Designing a minibinder against a YdeI/OmpD-associated protein

A methionine lies exposed on one of the target's helices, its flexible, greasy side chain neighbored by a tyrosine, a histidine and a rim of positive charges. The target is a YdeI/OmpD-associated family protein from a Chloroflexota bacterium, and its partner is an 82-residue minibinder with four helices.

Target sequence: MTDGQLPTFHFRAHVLRDLDIPDGYMKHYVPIPDDVADALAAAAITHVEGRLNDHDFRRVIQERPDGVRCLKFGMTWLRRAGLDVDDEVMVELAEDPDPDRVDVPDELAALLADAPSVAAYWETLAPSRRKMLGYHVERAKRADTRQRRARKIIDELREEMPG

Starting binder: EEFTEEDERFLRRFIEAALNGEPFSSVDSLNELFERLFANEDDDEDLSISEIADKLLRIIRRYFERNGYSDADFEKFRALFR

Here is the predicted structure of the unmutated complex.
């Protein structure tokens, strides 16, 4: 009988780059030690969440052609985390308990918290739409741009709302 | 914008999972798609909600046409972004 759930795993790794993947695609990855990856696979866990240093992530475990299991990261996420190739990171890794949850970037979440009617409307949107809008905010390089995009989204949702 | 073999690999995985009703949040597939689609977007570009959706759906529509998906398949996919 198990004690319910796997523990949160902790390990060190480096941010690596797959030189065979073209520019404009996610070519950076963080390898998962075989013992950790085997434990997750034995439990049929493919969707994970965790941290690289102090930065939260949610990813799907992938397998490289050479058999190394890994997590992939794009430049948008790495830039926000202040990470680059060859950086060493401390990794926390566990099962994602709700893979269908749509996380909202901070700038947009703050505005929704201040606008309850818009927040309720936001929850009626399809998850894919919510993810698309959140990513539009999250990907902006400058904080003032992220704030501006979040505010525009809120204003447009107000105009969209019934009544 | 022309699809590459890498575009088709990522799009196929995402689209087939979505049409088969698998859990949302192949977060990597969505991140991959968005990173590619918006790689050249300037921070100063100020898109409306409608323009963001149109940009995404236009690219997906072209993929469906090139790969022989029906209009009905596309409409099922489009509903995920309503």
């Amino acid at each position: 009988m198990t004690d319910g759930q796997l523990p949160t795993f902790h390990f060190r790794a480096h941010v690596l780059r797959d030189l065979d993947i073209p520019d404009g695609y996610m070519k950076h990855y963080v390898p998962i030690p075989d013992d950790v990856a085997d434990a997750l696979a034995a439990a049929a866990i493919t969707h994970v969440e965790g941290r690289l240093n102090d930065h939260d992530f949610r990813r799907v475990i992938q397998e490289r052609p050479d058999g190394v299991r890994c997590l992939k990261f794009g430049m948008t996420w790495l830039r926000r985390a202040g990470l680059d190739v060859d950086d060493e990171v401390m990794v926390e890794l566990a099962e994602d308990p709700d893979p269908d949850r749509v996380d909202v970037p901070d700038e947009l979440a703050a505005l929704l918290a201040d606008a309850p009617s818009v927040a309720a409307y936001w929850e009626t949107l399809a998850p894919s739409r919510r993810k698309m809008l959140g990513y539009h905010v999250e990907r902006a390089k400058r904080a003032d741009t992220r704030q501006r995009r979040a505010r525009k989204i809120i204003d447009e949702l107000r105009e969209e709302m019934p009544g | 914008e022309e699809f590459t073999e890498e575009d088709e690999r990522f799009l196929r995985r995402f689209i087939e999972a979505a049409l088969n009703g698998e859990p949302f949040s192949s977060v990597d597939s969505l991140n991959e798609l968005f990173e590619r689609l918006f790689a050249n977007e300037d921070d100063d570009e100020d898109l409306s909600i409608s323009e963001i959706a149109d940009k995404l759906l236009r690219i997906i529509r072209r993929y469906f046409e090139r790969n022989g998906y029906s209009d009905a398949d596309f409409e099922k996919f489009r509903a995920l972004f309503r």

That methionine is target Met132, initially covered by binder Phe34, Ile52, Ala53 and Phe81. Every structure and outcome here is computed, with no binding ever measured. Each variant makes swaps in the best binder so far, called the parent, and is compared with it.

What do p.Ser25Ala, p.Val27Ser and p.Ile49Asp do together?

Prediction: The combination is computed to be unfavorable, and the parent stays. Binder Ile49 originally nestles among target Leu133, Ile153, Glu156 and Leu157, while binder Ser25 hydrogen-bonds to the target backbone and Val27 makes little contact. The variant cannot be placed reliably. Burying aspartate in a largely hydrophobic pocket is a plausible cause, though no swap is isolated.

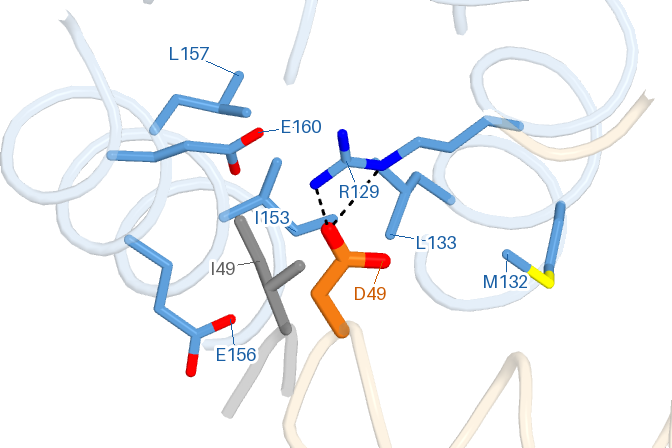
Swap p.Ile49Asp near target Leu133, Ile153 and Leu157, with the old side chain gray, the new one orange and target residues blue. In every panel, a dashed line is a polar contact in that particular model; only those that persist from model to model count as bonds in the text.

How does the binder respond to p.Pro23Asn, p.Asp42Pro and p.Leu80Glu?

Prediction: These swaps are predicted to improve binding, and all carry forward. Where proline only grazes target Asp100, binder Asn23 hydrogen-bonds to it and, through its backbone, to target His47. Binder Pro42 makes scant contact, and Glu80 loses leucine's backbone bond to target Ser128. The new polar contacts may explain the gain, but the whole binder also shifts.

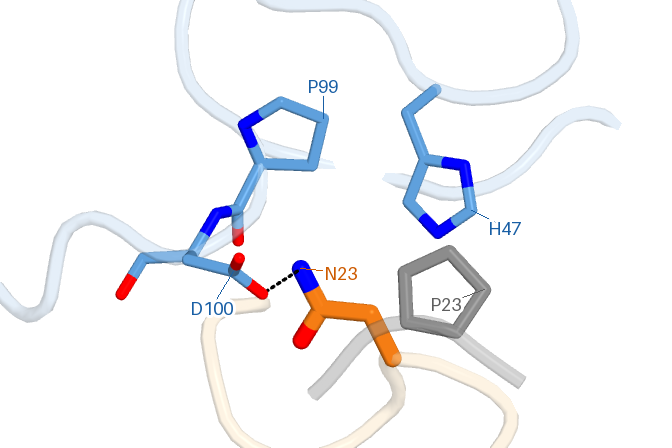
Swap p.Pro23Asn beside target His47, Pro99 and Asp100, with the parent overlaid on the variant's pose.

What follows from p.Val27Glu, p.Glu32Asn and p.Glu35Trp?

Prediction: This variant is expected to be a far weaker binder. In the parent, Val27 rests against target Arg58 and Arg59, while binder Glu32 and Glu35 pair with target Arg59 and Arg80, respectively. No dependable pose emerges afterward, perhaps because neither asparagine nor tryptophan can sustain those salt bridges.

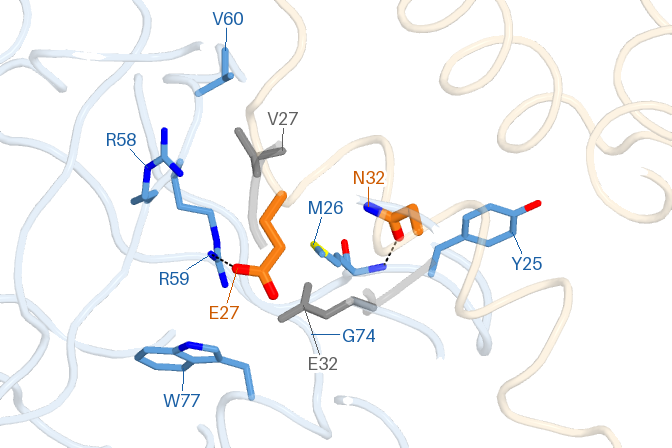
Swaps p.Val27Glu and p.Glu32Asn near target Arg58, Arg59 and Gly74.

And p.Glu32Gln with p.Glu45Tyr and p.Ser48Gly?

Prediction: The set is predicted to impair binding severely. The parent's Glu32 and Glu45 form salt bridges with target Arg59 and Arg148, whereas its Ser48 is peripheral. The variant's placement is uncertain, but removing acids that face a basic surface again looks costly.

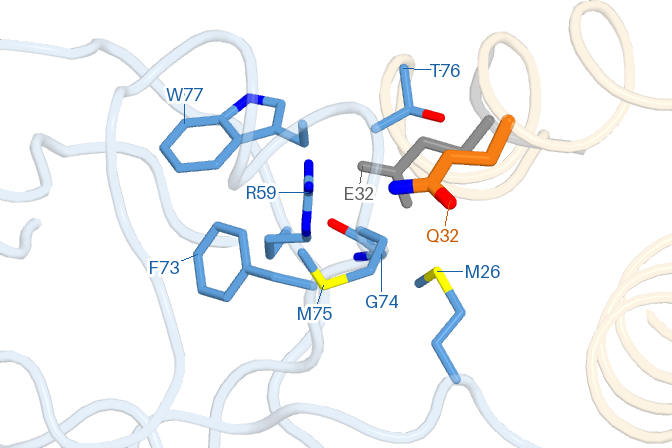
Swap p.Glu32Gln near target Arg59 and Gly74, overlaid on the parent's pose.

What about p.Asp28Gly alone?

Prediction: The swap is computed to be favorable and joins the parent. Binder Asp28 hydrogen-bonds to target Arg58 and pairs with target Arg59; glycine instead makes a backbone bond to target His47 as the binder repositions. Losing the side chain may permit a better overall fit, worth more than the salt bridge.

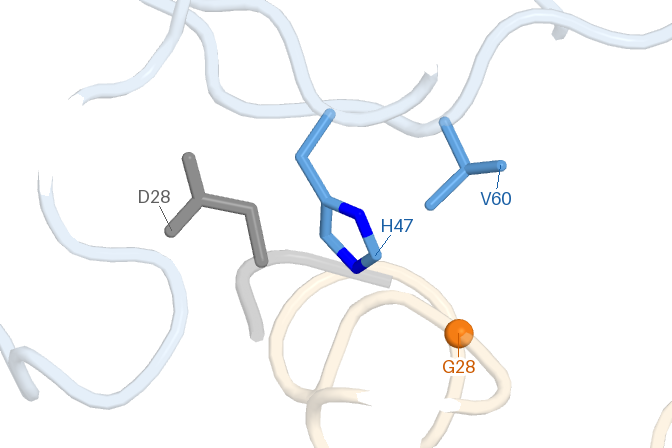
Swap p.Asp28Gly beside target His47 and Val60, with the parent overlaid on the variant's pose.

Where do p.Glu2Ala, p.Asp7Lys and p.Glu35Ile lead?

Prediction: A much weaker binder is expected. The parent's Glu2 makes a backbone bond to target Tyr25, which binder Asp7 merely brushes. Binder Glu35 pairs with target Arg59 and leans on target Tyr135. With no trustworthy pose for the variant, lost charge complementarity is only a likely explanation.

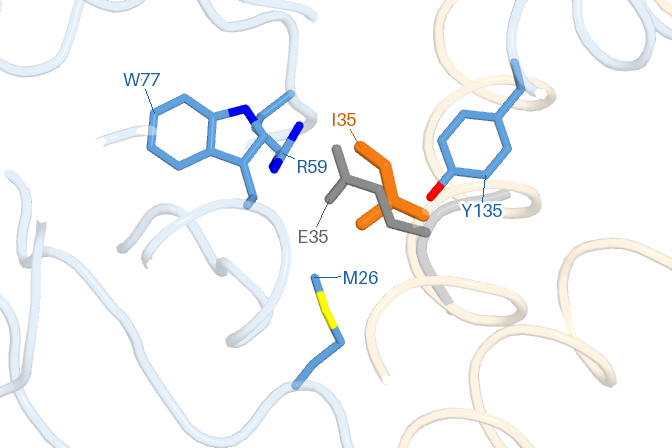
Swap p.Glu35Ile near target Arg59 and Tyr135, overlaid on the parent's pose.

How does p.Ser25Ala fare alongside p.Arg36Leu?

Prediction: The pair is predicted to improve binding, and both are kept. Binder Ala25 gives up serine's hydrogen bonds to target His47 and Asp100. Binder Leu36 touches target Met26 less than arginine does, but removes a positive charge near target Lys72. Relieved repulsion may outweigh the lost bonds, helped by a new salt bridge from binder Glu6 to target Arg64.

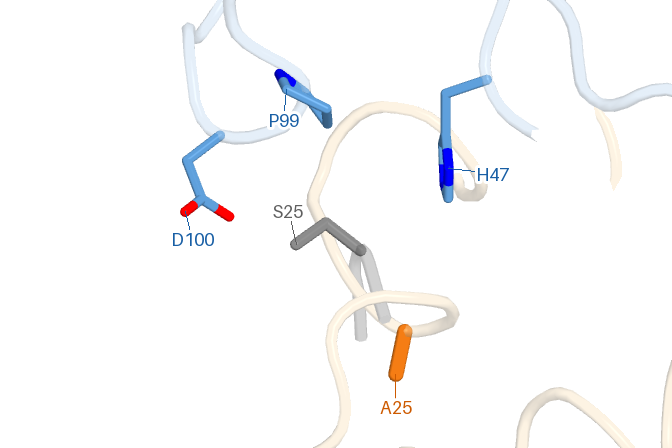
Swap p.Ser25Ala beside target His47, Pro99 and Asp100.

What would you expect of p.Glu6His, p.Phe34Leu and p.Ile49Leu?

Prediction: Together they are computed to be strongly unfavorable. Binder His6 trades salt bridges with target Arg64 and Lys72 for hydrogen bonds to target Gln62 and Lys72. Both leucines retain their predecessors' partners, so suspicion falls on the lost charge, although subtler packing changes could contribute.

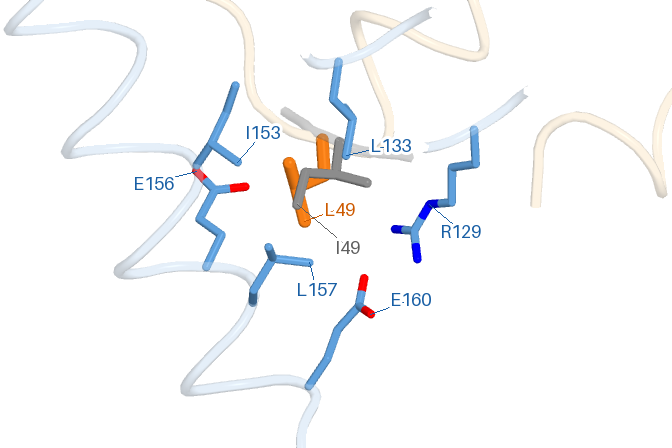
Swap p.Ile49Leu among target Leu133, Ile153, Glu156 and Leu157.

What happens with p.Ser26Pro and p.Ile52Met?

Prediction: They are predicted to impair binding greatly. Binder Ser26 hydrogen-bonds to target His47 and the backbone of target Pro99; proline, with no hydrogen to donate, only rests against the histidine. Binder Met52 keeps isoleucine's contacts with target Met132 and His136, making the loop swap the likelier cause.

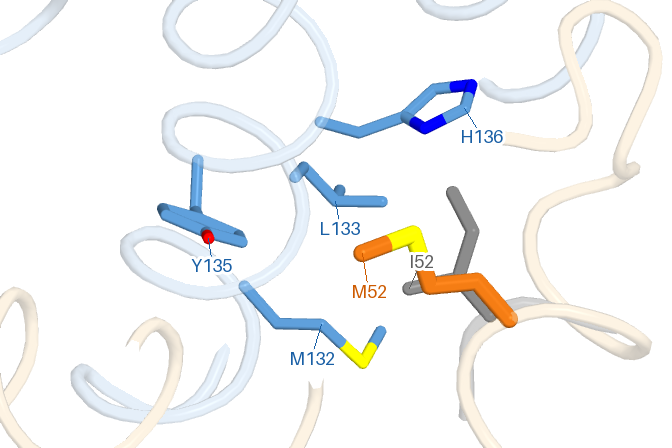
Swap p.Ile52Met against target Met132 and His136.

How about p.Phe24Pro by itself?

Prediction: The variant is expected to be a far weaker binder. Binder Phe24 lies against target Val60 and makes a backbone bond to target His47. Proline loses both and only skims target Ser128. Contacts from the binder's first helix also disappear, suggesting that this loop helps position distant parts of the interface.

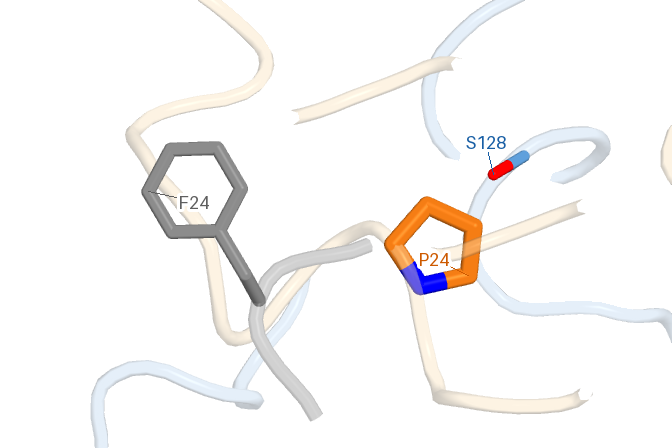
Swap p.Phe24Pro near target Ser128, with the parent overlaid on the variant's pose.

What if p.Glu6His, p.Ser26Pro and p.Ile52Met come together?

Prediction: This grouping is computed to be highly unfavorable. Binder His6 touches target Ile21 in place of glutamate's salt bridges, and binder Pro26 lacks serine's hydrogen bonds. Binder Met52 additionally reaches target Leu133, apparently too little to offset those polar losses.

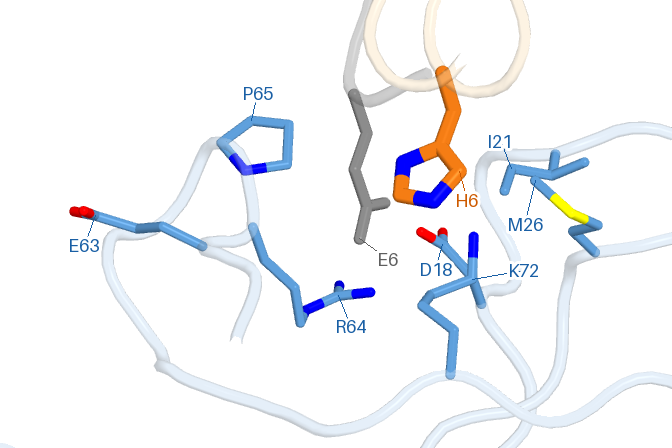
Swap p.Glu6His near target Ile21, Arg64 and Lys72.

What does p.Asp43Leu do on its own?

Prediction: It is predicted to impair binding sharply. Binder Asp43, in a loop, forms salt bridges with target Arg139 and Arg149. Leucine still touches the former and makes a backbone bond to the latter, but cannot balance their charge. Since the partners remain, the acid itself probably matters, though binder Ser26 also loses its hydrogen bonds.

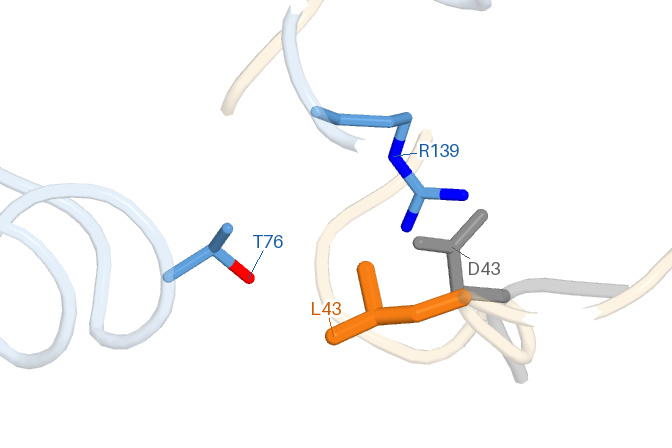
Swap p.Asp43Leu with target Thr76 and Arg139, the parent overlaid on the variant's pose.

How do p.Glu6His and p.Asn31Asp compare with the parent?

Prediction: A weaker binder is expected. Binder His6 makes only glancing contact where glutamate has salt bridges. Binder Asp31 exchanges hydrogen bonds to target Arg58 and Lys131 for a salt bridge to that lysine, which may compensate only partly.

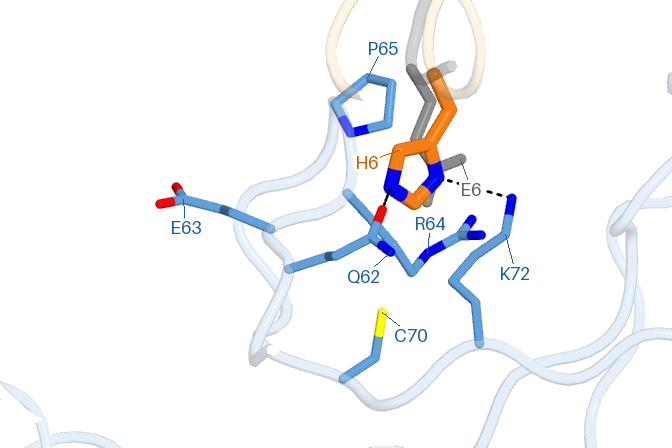
Swap p.Glu6His beside target Gln62, Arg64 and Lys72.

What comes of p.Asp7Leu, p.Asp46Val and p.Leu47Asn?

Prediction: The trio is computed to be unfavorable. Binder Leu7 forfeits aspartate's salt bridge to target Lys72. Binder Val46 replaces a backbone bond to target Lys152 with packing against it and nearby arginines, while binder Asn47 still meets target His136. Shedding acids beside basic residues may again be responsible.

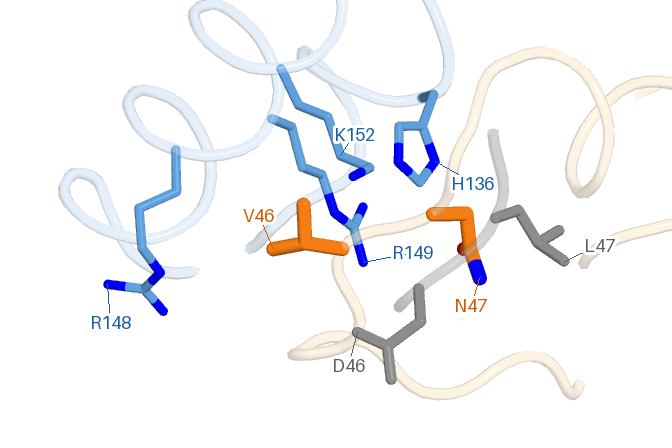
Swaps p.Asp46Val and p.Leu47Asn near target His136, Arg148, Arg149 and Lys152.

What is the effect of p.Phe24Asp, p.Ala39Gln and p.Phe81Asn?

Prediction: These swaps are predicted to impair binding greatly. The parent's Phe24, Ala39 and Phe81 touch target Val60, Gly24 and Ser128, respectively, and none of their polar replacements holds a lasting contact. Lost nonpolar packing is a reasonable explanation, consistent with the earlier proline at binder position 24.

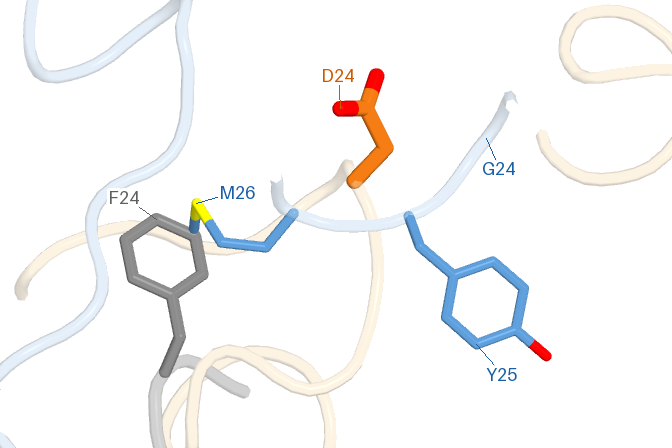
Swap p.Phe24Asp with target Gly24, Tyr25 and Met26, the parent overlaid on the variant's pose.

The best design overall carries p.Pro23Asn, p.Ser25Ala, p.Asp28Gly, p.Arg36Leu, p.Asp42Pro and p.Leu80Glu. It is expected to be a far stronger binder than the starting design, and its interface is modelled with confidence.

Final binder: EEFTEEDERFLRRFIEAALNGENFASVGSLNELFELLFANEPDDEDLSISEIADKLLRIIRRYFERNGYSDADFEKFRAEFR

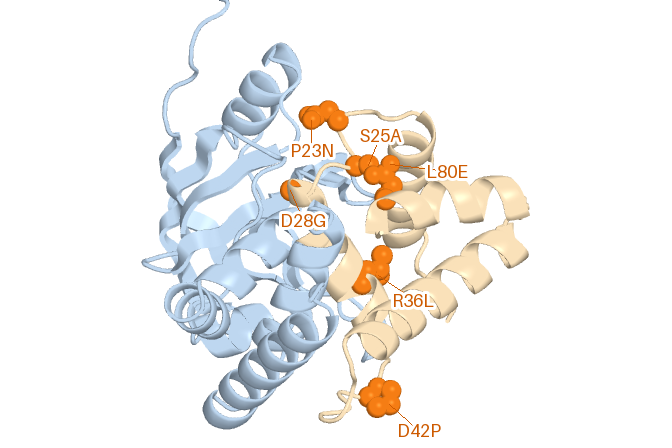
The final complex, with the target pale blue, the binder pale orange and side chains that differ from the start as orange spheres.

So what does this target want? The predictions favor a hydrophobic center, with binder Phe34, Ile52, Ala53 and Leu56 around target Met132, and binder Ile49 against target Leu133, Ile153 and Leu157. Around it they favor acids: binder Glu6 and Asp7 near target Lys72, binder Glu35 at target Arg59, and binder Asp43 and Glu45 facing target Arg139, Arg149 and Arg148. Of these acids, only Asp43 is tested alone.

Near target His47 and Val60, the predictions favor a binder with phenylalanine at 24, glycine at 28 and probably a hydrogen-bonding serine at 26. They argue against proline at 24 and, less directly, against proline at 26, charge in the hydrophobic pocket, a positive side chain beside target Lys72, and stripping away the acids that meet the basic rim in this final pose.